Client: An arginine sits between leucines in the loops of my target, a bacterial BspA family leucine-rich repeat surface protein. How does my antibody Fv meet it?

The target sequence: MKYKPQTKEELKKLVEDESIYLGDIDTSLITDMSILFYESLRKDFKGIEKWDTSNVKNMQNMFSNAVYFNHNIEKWNVSKVENMGAMFLRCLDFNQPLNDWNVSDVKDMSAMFALAESFNMPLNKWNTCNVFDMRAMFNMALNFN

The starting design: VH: QVQLQESGPGLVKPSETLSLTCTVSGFPVSKSEWHWVRQAPGKGLEWLGVIYRTGRTAYNTPFTSRLTISVDTSKNQFSLKLSSVTAADTAVYYCARDGSFYLGHWGQGTLVTVSS VL: EIVLTQSPDFQSVTPKEKVTITCRASQSVLNFLHWYQQKPDQSPKLLIKHATTLESGIPSRFSGSGSGTDFTLTINSLEAEDAATYYCQQFLYMPFTFGQGTKLEIK

Structure prediction before any mutation:
Amino acid sequence: MKYKPQTKEELKKLVEDESIYLGDIDTSLITDMSILFYESLRKDFKGIEKWDTSNVKNMQNMFSNAVYFNHNIEKWNVSKVENMGAMFLRCLDFNQPLNDWNVSDVKDMSAMFALAESFNMPLNKWNTCNVFDMRAMFNMALNFN
Amino acid sequence: QVQLQESGPGLVKPSETLSLTCTVSGFPVSKSEWHWVRQAPGKGLEWLGVIYRTGRTAYNTPFTSRLTISVDTSKNQFSLKLSSVTAADTAVYYCARDGSFYLGHWGQGTLVTVSS
Amino acid sequence: EIVLTQSPDFQSVTPKEKVTITCRASQSVLNFLHWYQQKPDQSPKLLIKHATTLESGIPSRFSGSGSGTDFTLTINSLEAEDAATYYCQQFLYMPFTFGQGTKLEIK
Repeated sequence: MKYKPQTKEELKKLVEDESIYLGDIDTSLITDMSILFYESLRKDFKGIEKWDTSNVKNMQNMFSNAVYFNHNIEKWNVSKVENMGAMFLRCLDFNQPLNDWNVSDVKDMSAMFALAESFNMPLNKWNTCNVFDMRAMFNMALNFN
Repeated sequence: QVQLQESGPGLVKPSETLSLTCTVSGFPVSKSEWHWVRQAPGKGLEWLGVIYRTGRTAYNTPFTSRLTISVDTSKNQFSLKLSSVTAADTAVYYCARDGSFYLGHWGQGTLVTVSS
Repeated sequence: EIVLTQSPDFQSVTPKEKVTITCRASQSVLNFLHWYQQKPDQSPKLLIKHATTLESGIPSRFSGSGSGTDFTLTINSLEAEDAATYYCQQFLYMPFTFGQGTKLEIK
């Protein structure tokens, strides 16, 4: 691991530099990944699947309007995440499996997949008993069935 | 500063195709989302559709069989084609830029009259 | 389809008065509600984005409030140039929709 950011601000600077391989970033100290790729034009997310998300509590808007994002993140440990509101809002290409995520601590999923026109993966294993806001969660584009 | 300008014929015959172009200056057409909105005389605003920077489109339900929105990156333009028009399609047509889930930049609008 | 209902449809107003326009959504649109001003023979102009955020270059007498289903546009101390039609617009559910409009005229 070449980089070990201690703050969200340090992590954000690293991800904005597209010359940095995302797999070289040790994210184990990060608890807040909200807005990290908000409106990002990045097309290559290789290495992000290796991120340690086990201490992350907030992923709000993490990929909101990241229109090219479509990388497999099914192995992420999201068990401590409390906020996934708008996490994939208008991620037009995103269609990756998420069914194995432990979302039992999540409280907010509002707009999580709103306008995510390609998303059509099963989520039937999710335990959403603690979610208090699911409004517009599946306001999918015209391709959702 | 971003500027949008609609152009095209102001008169179209029934059953023919309405065709408009929006010329964009001050911003690359390939790096934003672009919308068409229309307003019949004396009426409110009606959203027609969007083209995303990925090339995907989405159209308002009544228009899915008649509407095509496309982009020409070499001319920094996007366009609208509405086939099989009737008098009900008489309106001012606006192009608009979407960047963060609102329409912050609008063209001046162009009136298209559908009449024999 | 989300219906946005504005109130009032029309209001005759005196300069310097406070003007309040409401927009009610048929279901929650979170904060994806925007306000536009349209003067005669002009294109719409963005005033307020995301319910409460004033667009750059818009006078501070304009403000927005609300979230979810109930939204308000306020003009504090109306100016003569504020005579226009005002539209709310939601940008969360396709098809994207506008309110029917509120016309303000100067007494």

Consultant: That is R90, which forms a salt bridge with H:D98 and lies against H:Y52 and H:F101. H: and L: mark the binder's heavy and light chains, and target residues have no prefix. Numbering runs sequentially along each chain, without an antibody scheme. Every structure and outcome here is a computed prediction, with no laboratory measurement behind it.

Client: In CDR-H2, H:Y52 rests on R90, L92 and E117 and hydrogen-bonds to E117, while H:R53 lies against L41, V67 and Y68. Do H:Y52K and H:R53Y together make a weaker binder?

Consultant: Yes, a far weaker one is predicted, with no reliable placement on the target. Losing the aromatic ring beside R90 may hurt, but this variant cannot separate the swaps.

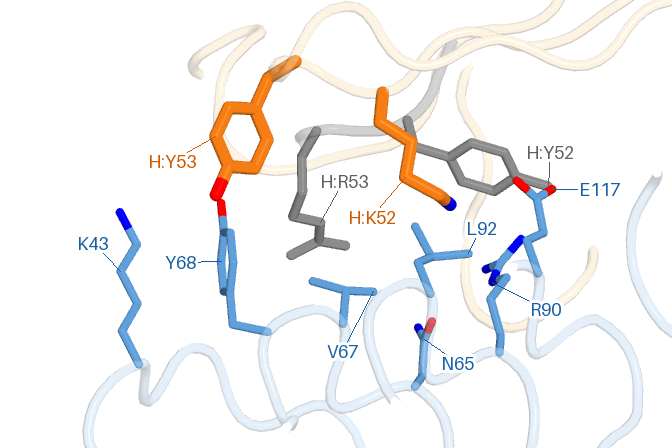
H:Y52K and H:R53Y overlaid on the starting pose near V67, Y68, R90, L92 and E117, with old side chains gray, new ones orange and target residues blue. Throughout, dashed lines are the polar contacts of just the one model drawn; some don't hold up in repeat predictions, and the text doesn't count them.

Client: In CDR-L1, L:L30 touches S110 and R135. Can L:L30F be regarded as beneficial?

Consultant: No, it is predicted to be very detrimental. No trustworthy pose emerges, so I can only suspect that the rigid ring fits poorly in the leucine's place.

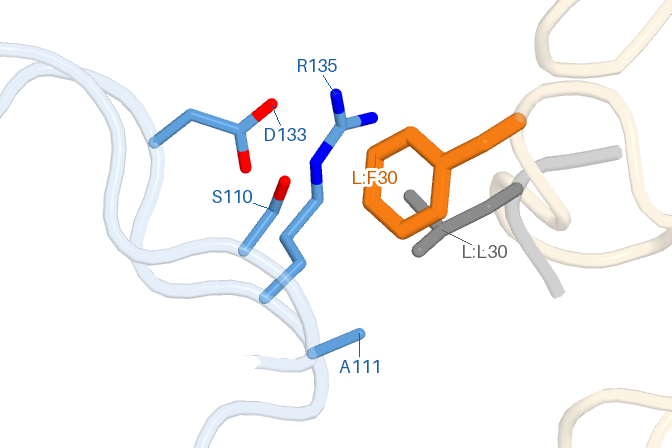
L:L30F beside S110, A111, D133 and R135.

Client: H:D98E lengthens the CDR-H3 acid that pairs with R90. Does binding improve over the starting design?

Consultant: Yes, predicted binding improves, and this becomes the best design so far. Glutamate keeps the salt bridge, and its extra methylene may let the charges meet at a more comfortable distance or angle.

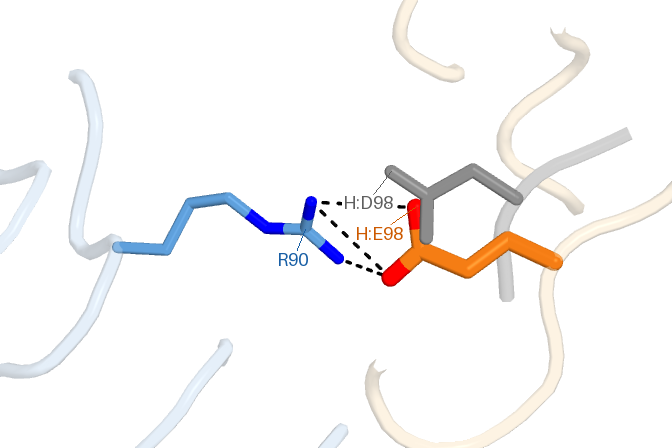
H:D98E next to R90.

Client: In that design, H:Y52 rests on R90 and L92. Is H:Y52F better, worse or the same?

Consultant: Far worse, by prediction, although phenylalanine touches the same residues. Elsewhere, H:K31 gains contact with L41 and H:R53 a backbone hydrogen bond to Y68, while L:S28 loses its hydrogen bond to R135. The hydroxyl seems to matter, but the local contacts don't explain why, since its bond to E117 is already absent from the best design so far.

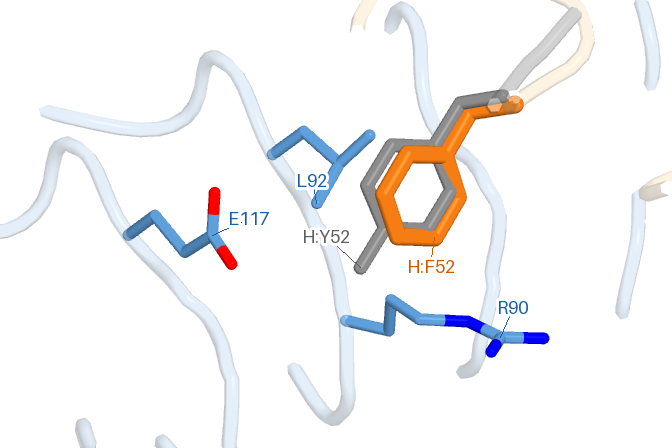
H:Y52F with R90, L92 and E117.

Client: H:Y52D replaces that ring on R90 and L92, and H:E98R reverses the charge paired with R90. Does the combination tend to improve or spoil binding?

Consultant: It spoils predicted binding badly, leaving no dependable pose. An arginine facing R90 could repel it, and aspartate offers little packing surface, but either swap might be responsible.

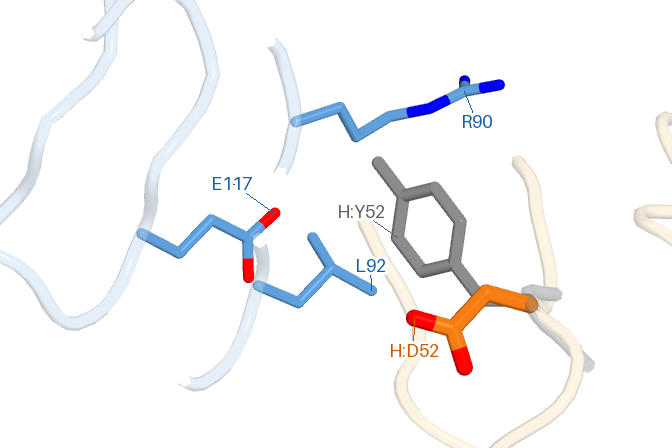
H:Y52D overlaid on the earlier pose near R90, L92 and E117.

Client: H:K31, in CDR-H1, only grazes L41. Summarise the consequence of H:K31F.

Consultant: Essentially unaltered binding is expected, so lysine stays. The phenylalanine finds no lasting contact, which suggests that a hydrophobic group gains little merely by being near a target leucine.

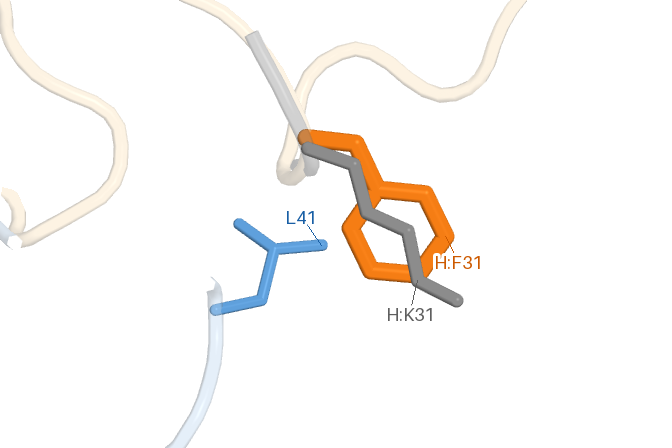
H:K31F near L41.

Client: H:F101, in CDR-H3, nestles against N65, L89 and R90. Does H:F101Q weaken the binder?

Consultant: Yes, greatly, according to the prediction, and the binder's placement becomes uncertain. A flexible, polar glutamine probably cannot replace the broad ring against L89 and the hydrocarbon stretch of R90.

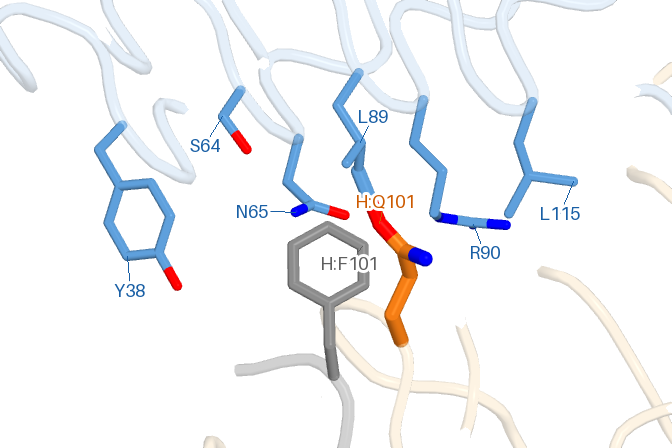
H:F101Q among Y38, N65, L89, R90 and L115.

Client: L:L30 leans on R135 in the best design so far. Would you call L:L30Y beneficial?

Consultant: No, it is modelled as detrimental. Tyrosine reaches S110, A111, D133, R135 and A136 and hydrogen-bonds to D133, but the backbone of L:L92 loses its hydrogen bond to N139. As with phenylalanine, the bulk may displace the light chain, so added local contact can cost more than it brings.

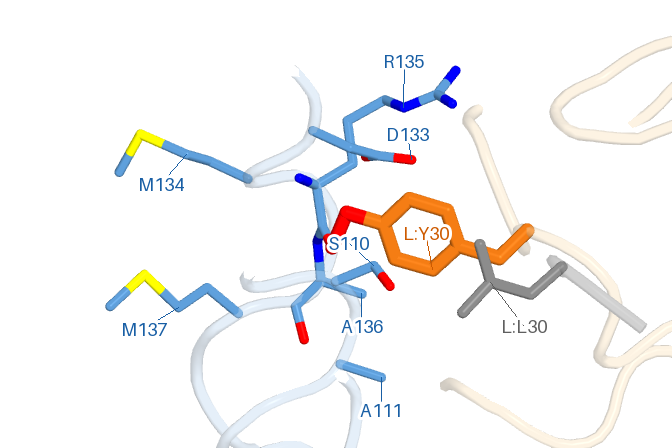
L:L30Y with S110, A111, D133, R135 and A136.

Client: H:T54 in CDR-H2 sits on V67 and Y68, and L:S28 in CDR-L1 touches and hydrogen-bonds to R135. Does H:T54M with L:S28T improve binding?

Consultant: No, predicted binding is on a par, and neither swap is kept. Methionine touches Y68 and L92, threonine meets R135 without the hydrogen bond, and H:E33 gains a salt bridge to R90. The gains and losses may cancel.

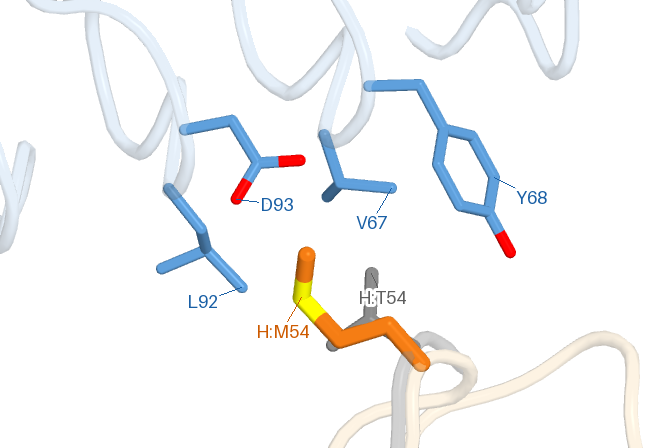
H:T54M beside V67, Y68, L92 and D93.

Client: H:R53 lies along L41, V67 and Y68. Is H:R53Y alone better, worse or the same?

Consultant: Far worse in the prediction. Tyrosine touches the same residues, so the contacts don't account for the drop. Perhaps a stiff ring adapts to this patch less readily than arginine does. The swap is harmful here even with H:Y52 intact.

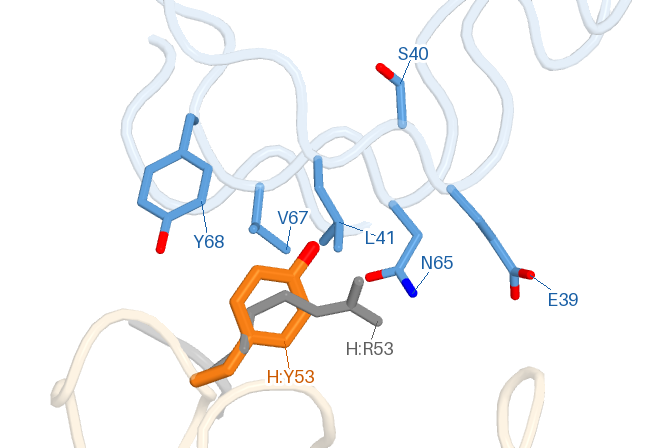
H:R53Y near L41, N65, V67 and Y68.

Client: H:S100 in CDR-H3 hydrogen-bonds to Y38 and E39, and L:Y93 in CDR-L3 covers A136 and N139. Does H:S100R with L:Y93N tend to improve or spoil things?

Consultant: It tends to spoil computed binding. Arginine rests on Y38 without the serine's hydrogen bonds, asparagine retains only N139, and the L:L92 backbone bond to N139 disappears. Lost polar bonds and lost packing are both plausible causes, and I cannot apportion them.

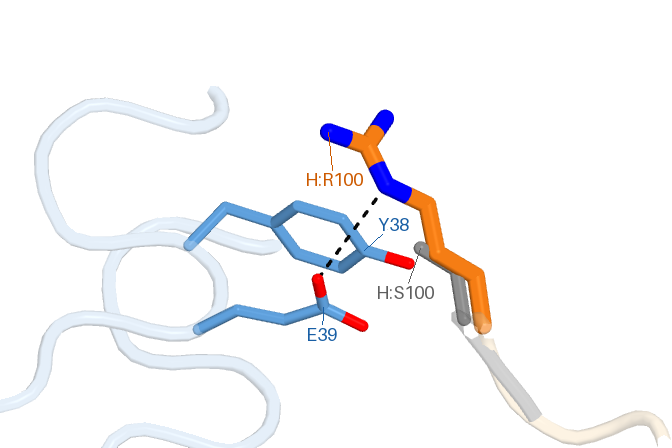
H:S100R with Y38 and E39.

Client: H:E33, in CDR-H1, makes only glancing contact with N65 and R90. What is the consequence of H:E33H?

Consultant: Enhanced binding is predicted, and the swap joins H:D98E in the best design so far. Histidine hydrogen-bonds to N65, and H:R53 gains a hydrogen bond to the N65 backbone. A ring able to donate or accept hydrogen bonds may suit this neutral spot better than an acid.

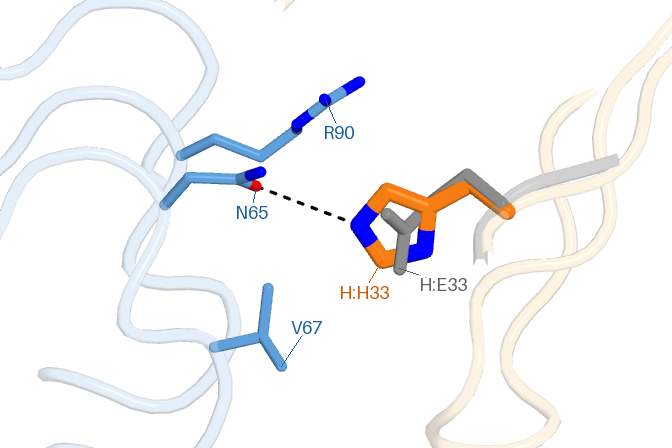
H:E33H beside N65, V67 and R90.

Client: Now H:K31 touches L41, while H:R53 touches L41 and V67 and bonds to the N65 backbone. Does H:K31R with H:R53A make a weaker binder?

Consultant: Not weaker; it is predicted to be stronger, in fact, and both swaps carry forward. H:R31 keeps the L41 contact, H:A53 just brushes L41 and Y68, and H:H33 loses its bond to N65. Those contacts don't explain a gain. Alanine might relieve crowding, which would fit tyrosine's poor showing there, but neither swap is isolated.

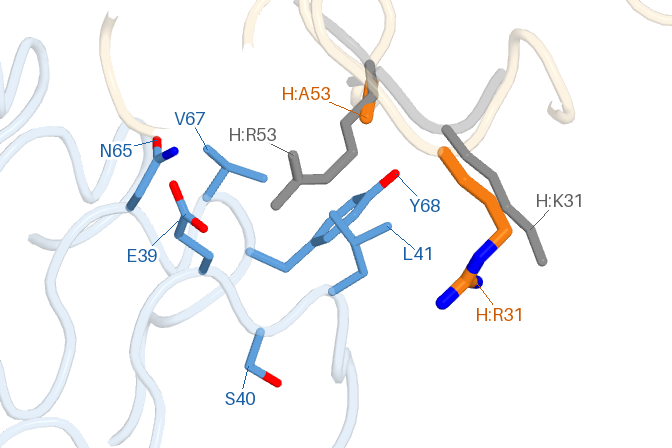
H:K31R and H:R53A near L41, N65, V67 and Y68.

Client: L:L30 still leans on R135. Can L:L30D, an acid near that arginine, be regarded as beneficial?

Consultant: No, the prediction is detrimental. Aspartate forms no salt bridge with R135 and scarcely reaches S110. Taken with the aromatic swaps, this suggests the position suits a medium-sized aliphatic side chain lying along the arginine.

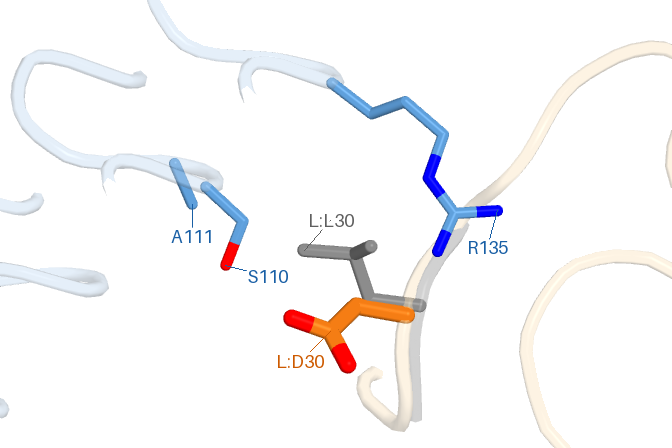
L:L30D with S110, A111 and R135.

Client: H:T54 sits on V67 and Y68, and H:E98 pairs with R90. Does H:T54M with H:E98W improve on the best design so far?

Consultant: No, predicted binding declines sharply, and no credible pose remains. Trading the salt bridge for a bulky indole is the likelier cause, since H:T54M is tolerated in an earlier variant, though that one has a different background and partner swap.

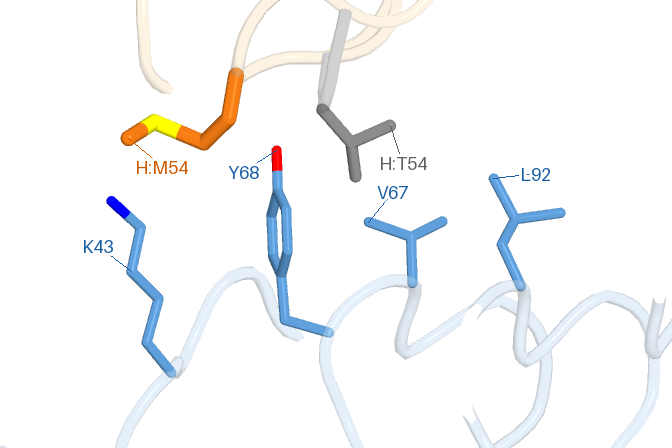
H:T54M near K43, V67, Y68 and L92.

Client: Which design comes out best overall?

Consultant: The one carrying H:K31R, H:E33H, H:R53A and H:D98E, with the light chain unchanged. It is predicted to bind far better than the start, and its modelled interface is confident.

Its sequence: VH: QVQLQESGPGLVKPSETLSLTCTVSGFPVSRSHWHWVRQAPGKGLEWLGVIYATGRTAYNTPFTSRLTISVDTSKNQFSLKLSSVTAADTAVYYCAREGSFYLGHWGQGTLVTVSS VL: EIVLTQSPDFQSVTPKEKVTITCRASQSVLNFLHWYQQKPDQSPKLLIKHATTLESGIPSRFSGSGSGTDFTLTINSLEAEDAATYYCQQFLYMPFTFGQGTKLEIK

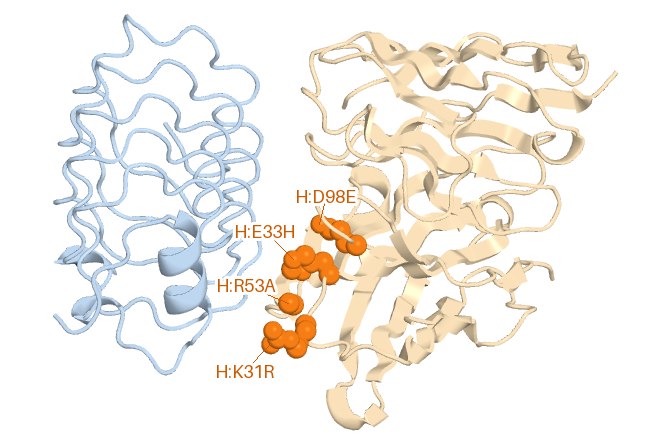
The whole final complex, with the target pale blue, the binder pale orange and side chains that differ from the start as orange spheres.

Client: What does this target want from a binder?

Consultant: The predictions favor surrounding R90 with an acid and aromatic rings: glutamate over aspartate at H:98, tyrosine with its hydroxyl at H:52, and phenylalanine at H:101. Toward L41 and V67, they favor histidine at H:33, which ends up against V67, and arginine at H:31 together with alanine at H:53.

They also favor keeping leucine at L:30 against R135, and the combination of H:S100 bonding to E39 with L:Y93 covering A136 and N139. Other modelled supports go untested by swaps: H:R56 forms salt bridges with D93 and E117, L:F32 meets L89, L:M94 and L:F96 cover L115, and the L:L92 backbone bonds to N139.

The predictions argue against aromatic rings at H:53 or L:30, aspartate at L:30, and variants that strip the acid or rings from around R90. On this surface, a side chain's fit appears to matter more than how much of the target it touches.